The target was a bacterial BolA family transcriptional regulator: MLNHEVKQRIESGIQGAECLVSEFSGGNDHYSVVVIADAFDGQAALKRHRMIMELFQNEMNTGEVHALTIKTFTRQQWENEKQKMAAKPF

The starting nanobody, numbered sequentially along its chain, was: DVQLVESGGGLVQPGGSLRLSCAASGFTSSLITMGWFRQAPGKEREFIGAIFRLFDAPYYAISERGRFTISRDNSKNTLYLQMNSLRPEDTAVYYCAASSVIIDKMYKAESYDYWGQGTLVTVSS

All structures and effects on binding were computed, not measured, and reflect how a structure prediction model judged the interface.

The first variant carried S30T in CDR1, where the serine hydrogen-bonded to the target backbone at M85 and K88. It was predicted to be neutral. The threonine made no steady contact, which suggested that those hydrogen bonds were dispensable.

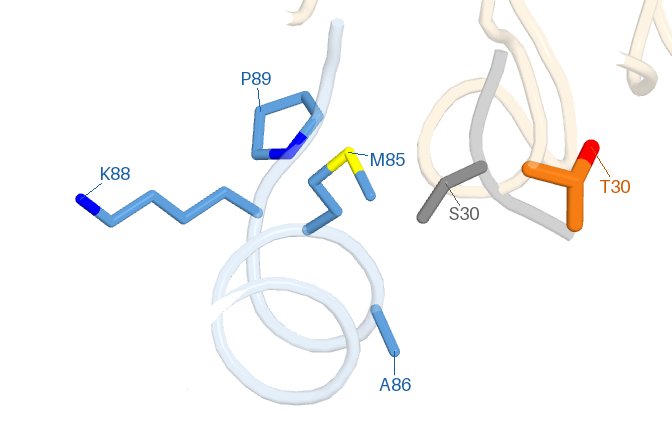
S30T, with the old side chain in gray, the new one in orange, and target M85, A86, K88 and P89 in blue. Each close-up shows one of several predicted models, with close polar atoms joined by dashes; the discussion ignores those that don't recur across predictions.

D104T replaced a CDR3 aspartate that hydrogen-bonded to target N3 through its side chain, and to N3 and E23 through its backbone. The ranking hardly moved. Threonine kept only the backbone bonds, so the main chain was probably what mattered here.

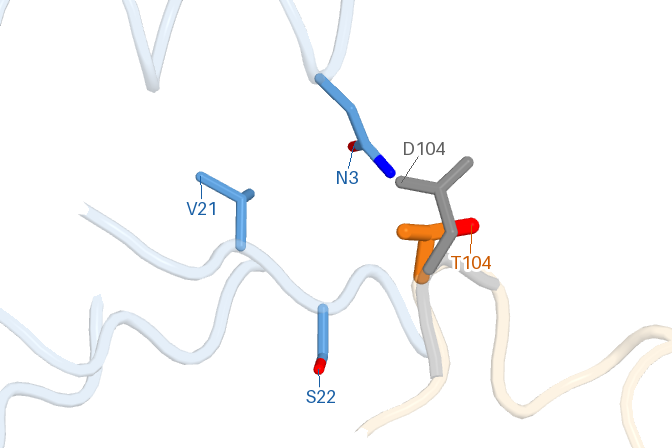
D104T beside target N3, V21 and S22.

In CDR2, Y59N changed a tyrosine that lay against target F24. This variant ranked about level with the start. The asparagine still reached F24 and added a hydrogen bond to target S32, apparently an even trade for the ring.

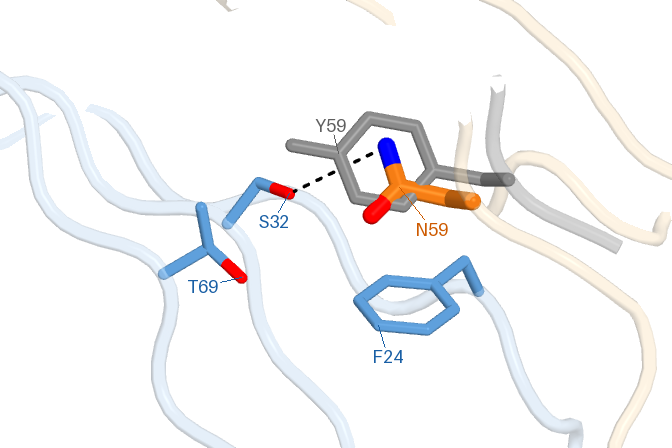
Y59N with target F24, S32 and T69.

M34V/L54R/M106Y altered all three CDRs. Binder M34 had touched target F90, L54 had nestled against target W78, E81 and M85, and M106 had lain along target S22 to F24. The variant ranked far lower and could not be placed reliably on the target. A charge in the largely hydrophobic site of L54 was a plausible cause, though the mutations were not separated.

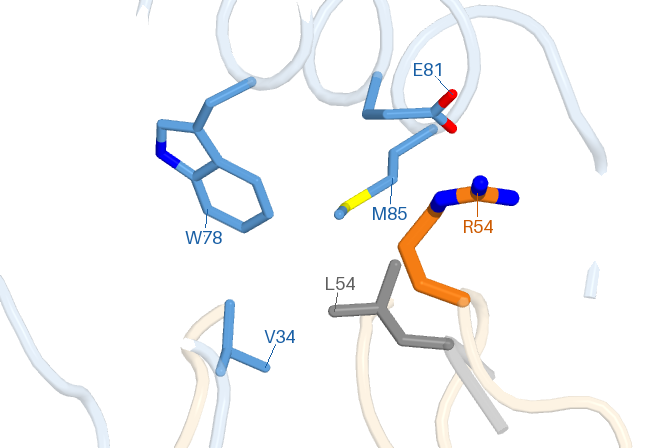
L54R among target V34, W78, E81 and M85.

I32L/F55L changed a CDR1 isoleucine touching target M85 and a CDR2 phenylalanine spread across the target's strands at S32, V34, T69, I70 and K71. The pair was predicted to bind worse. L32 kept its contact, whereas L55 reached only T69 and K71, making the loss of the broad ring the likelier explanation.

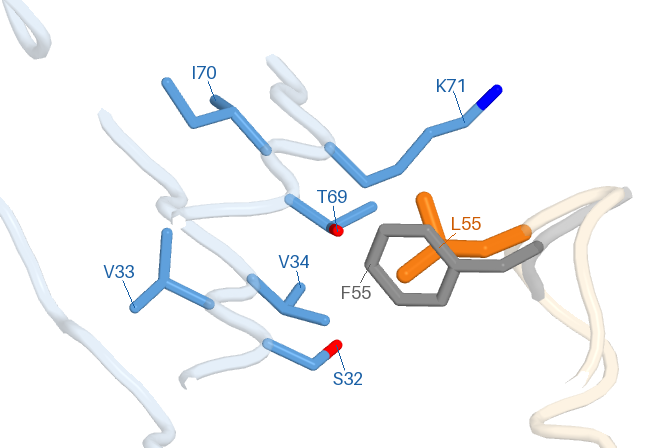
F55L against target S32 to V34 and T69 to K71.

Next came R53Y/I102V/M106N. In CDR2, R53 had hydrogen-bonded to the target backbone at M85 and K88 and leaned on M85 and F90; in CDR3, I102 had touched target L20, and M106 target S22 to F24. Predicted binding was severely impaired. No dependable model of the complex emerged, so contacts could not apportion the blame.

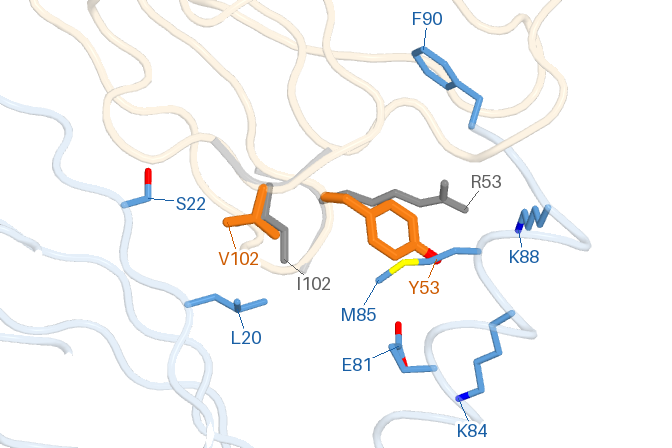
R53Y and I102V with target residues including L20, M85, K88 and F90.

S30G/D104T revisited the serine that bonded to target M85 and K88 and the aspartate that bonded to target N3 and E23. It ranked much like the start, which remained the best design so far. G30 had no stable contact and T104 kept the backbone bonds, again suggesting that neither original side chain was essential.

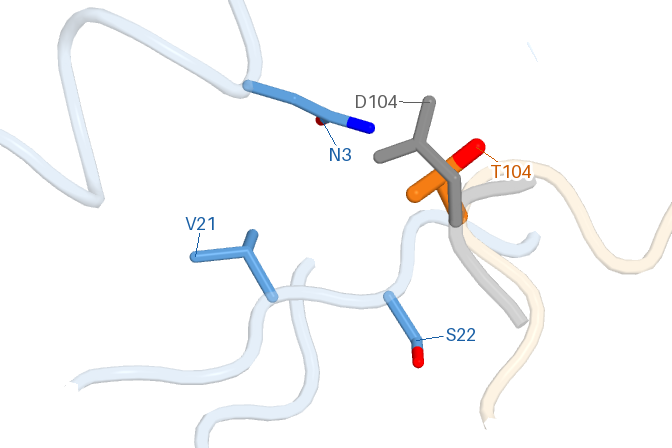
D104T, from the double mutant, near target N3, V21 and S22.

K105Y replaced a CDR3 lysine that only grazed target N3 and E23. It ranked higher and became the best design so far. The tyrosine rested against both residues, its ring presumably offering a firmer surface than the flexible lysine. Elsewhere, binder A24 and F27 gained contact with target F90, while the side chains of binder D104 and Y107 lost their hydrogen bonds to the target.

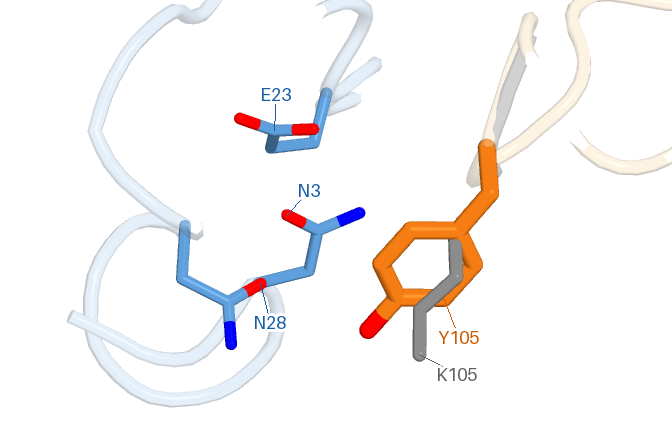
K105Y beside target N3, E23 and N28.

On that background, L31F/R53I/F55Q changed CDR1's L31, which met target P89 and F90, along with R53, bonded to the backbone of target K88, and F55 on the target's strands. The combination was predicted to be deleterious. F31 kept F90 but lost a backbone bond to P89, I53 merely brushed target M85, and Q55 retained only target T69. Any of these losses could have contributed.

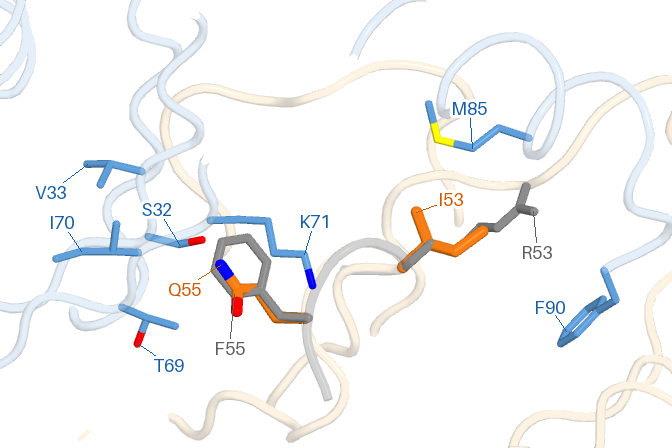
F55Q and R53I with target residues including S32, T69, K71, M85 and F90.

D104E/Y107N altered two CDR3 residues: the aspartate, now held to target N3 and E23 only through its backbone, and a tyrosine lying on target F24 and G26. This variant was predicted to bind better, and both mutations were carried forward. E104 preserved the same backbone bonds and N107 scarcely reached the target, so the contacts did not explain the gain.

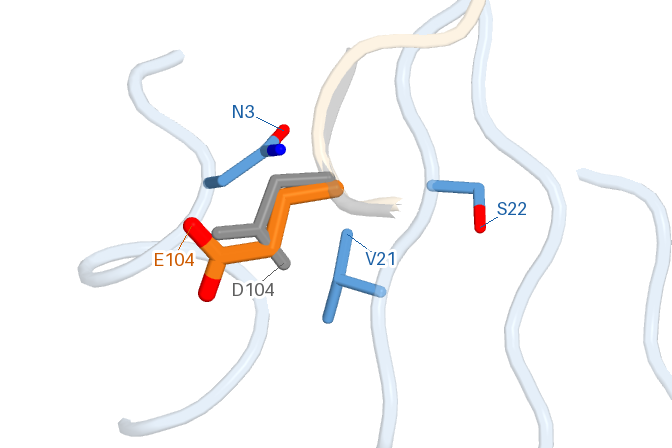
D104E next to target N3, V21 and S22.

T33I/Y59V/M106G changed a CDR1 threonine with no lasting contact and two residues that both touched target F24. It ranked better and became the best design so far. I33 and framework F47 now met F24, V59 stayed against it, and G106 kept the backbone bond to target E23. Binder S29 also gained a hydrogen bond to the backbone of target A86. Trimming bulk may have let F24 settle into a hydrophobic pocket on the nanobody.

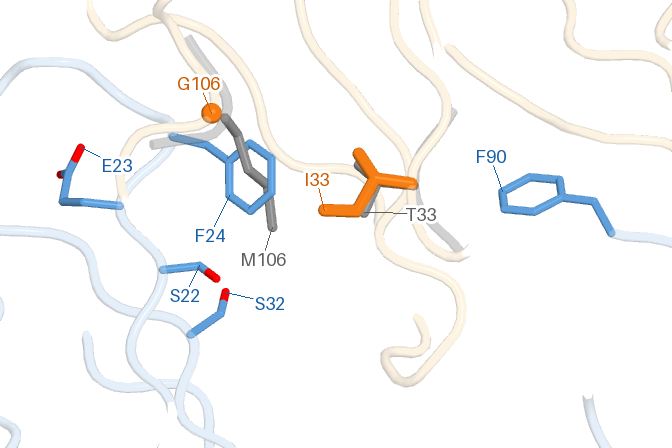
M106G and T33I with target S22, E23, F24, S32 and F90.

L54K changed only the CDR2 leucine seated against target W78, E81 and M85. The ranking fell sharply. With no trustworthy binding arrangement to inspect, the likeliest reading was that this helical patch favors a nonpolar side chain over a positive one, despite the nearby glutamate. That also fitted the earlier variant containing L54R.

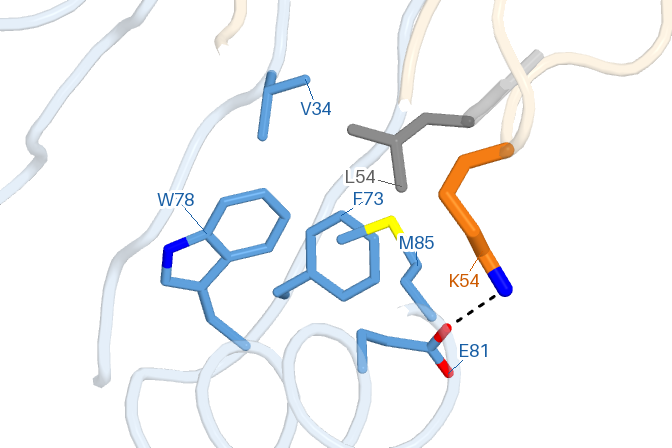
L54K among target V34, F73, W78, E81 and M85.

G106M put methionine back where glycine made just a backbone bond to target E23. The reversion was predicted to impair binding. Methionine regained target S22 and F24, but binder I33 and F47 both lost F24. This isolated the value of glycine in this background, and suggested that the longer side chain obstructed the pocket.

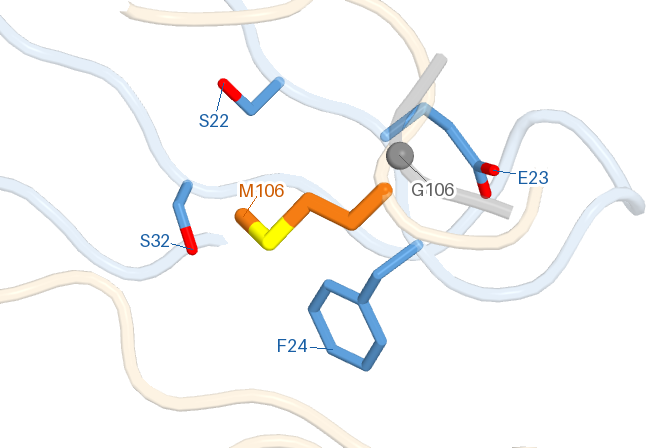
G106M beside target S22, E23, F24 and S32.

F52V/Y105F altered a CDR2 ring touching target F24 and S32, and the tyrosine against target N3 and E23. It ranked lower than the best design so far. V52 kept only F24, F105 barely reached its former partners, and binder F55 lost target I70. The missing ring, the missing hydroxyl or both could have been responsible.

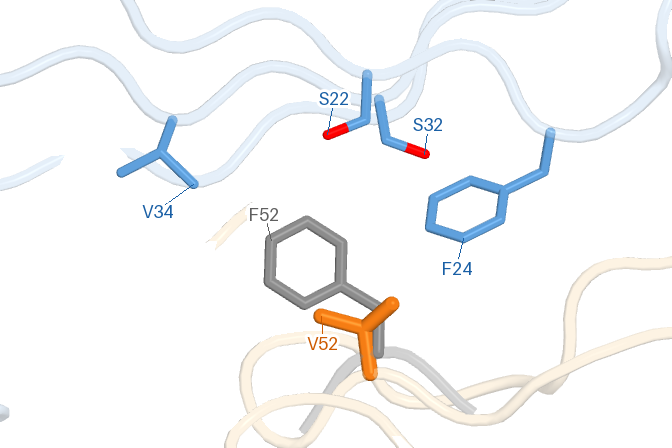
F52V with target S22, F24, S32 and V34.

Y112W enlarged a CDR3 tyrosine that only skimmed target F24. It was predicted to bind far worse. The tryptophan was equally marginal, so its own contacts offered no explanation. Binder S29 lost its bond to target A86 and binder I32 left target M85, perhaps reflecting a wider shift caused by the bulkier ring.

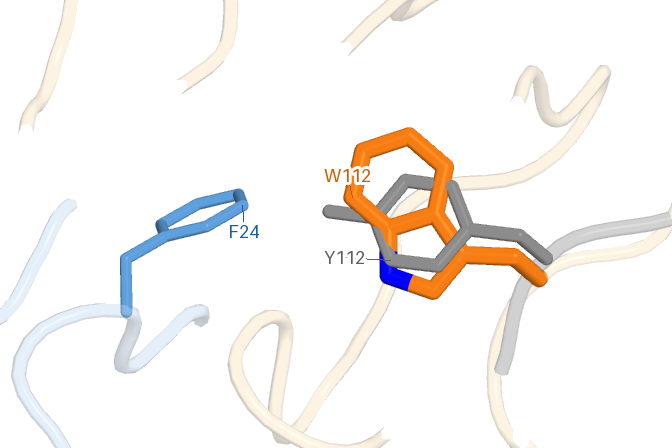
Y112W near target F24.

I51T/R53L/Y105E replaced a CDR2 isoleucine on target F90, the arginine now bonded to the target backbone at M85, K88 and P89, and the tyrosine on target N3 and E23. The variant ranked worse. T51 and L53 made no persistent contact, and E105 hardly met the target. Lost packing, lost hydrogen bonds and repulsion from target E23 were all possible causes.

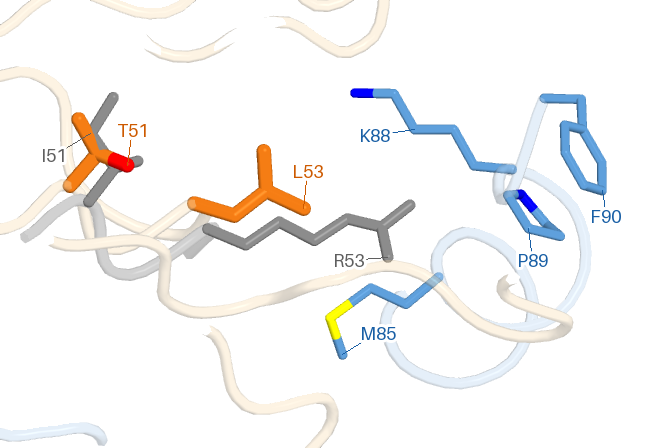
R53L and I51T with target M85, K88, P89 and F90.

The best design overall carried T33I/Y59V/D104E/K105Y/M106G/Y107N, had a confidently modelled interface and ranked far higher than the start: DVQLVESGGGLVQPGGSLRLSCAASGFTSSLIIMGWFRQAPGKEREFIGAIFRLFDAPVYAISERGRFTISRDNSKNTLYLQMNSLRPEDTAVYYCAASSVIIEYGNKAESYDYWGQGTLVTVSS

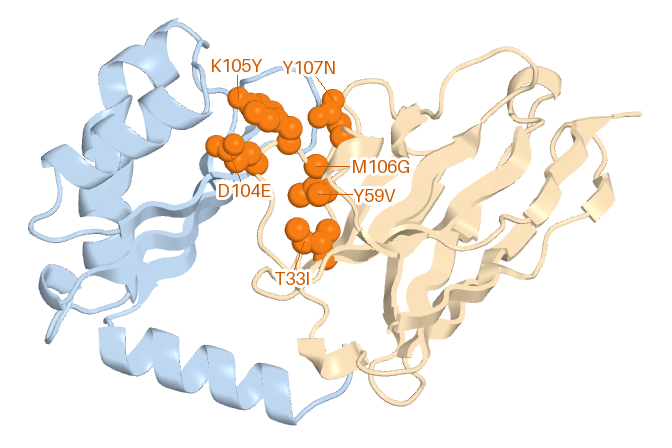
The final complex, with the target in pale blue, the nanobody in pale orange and the mutated side chains as orange spheres.

Against this target, the predictions favor a largely hydrophobic CDR2: leucine at 54 against target W78 and M85, and aromatic rings at 52 and 55 over the strands. They also favor keeping R53 to bond with the target's C-terminal backbone, and nonpolar L31, M34 and I51 around target F90. Of these positions, only 54 was tested alone.

Target F24 appears best accommodated by a pocket of binder I33, F47, F52 and V59, with glycine at 106 leaving room. In CDR3, the models favor backbone hydrogen bonds from positions 103, 104 and 106 to target S22 and E23, and a tyrosine at 105 against target N3 and E23. Binder positions 30, 59 and 104 tolerated the changes tried. The predictions argue against a positive charge at 54, methionine crowding the pocket from 106, tryptophan at 112, and combinations that remove R53 or the CDR2 rings.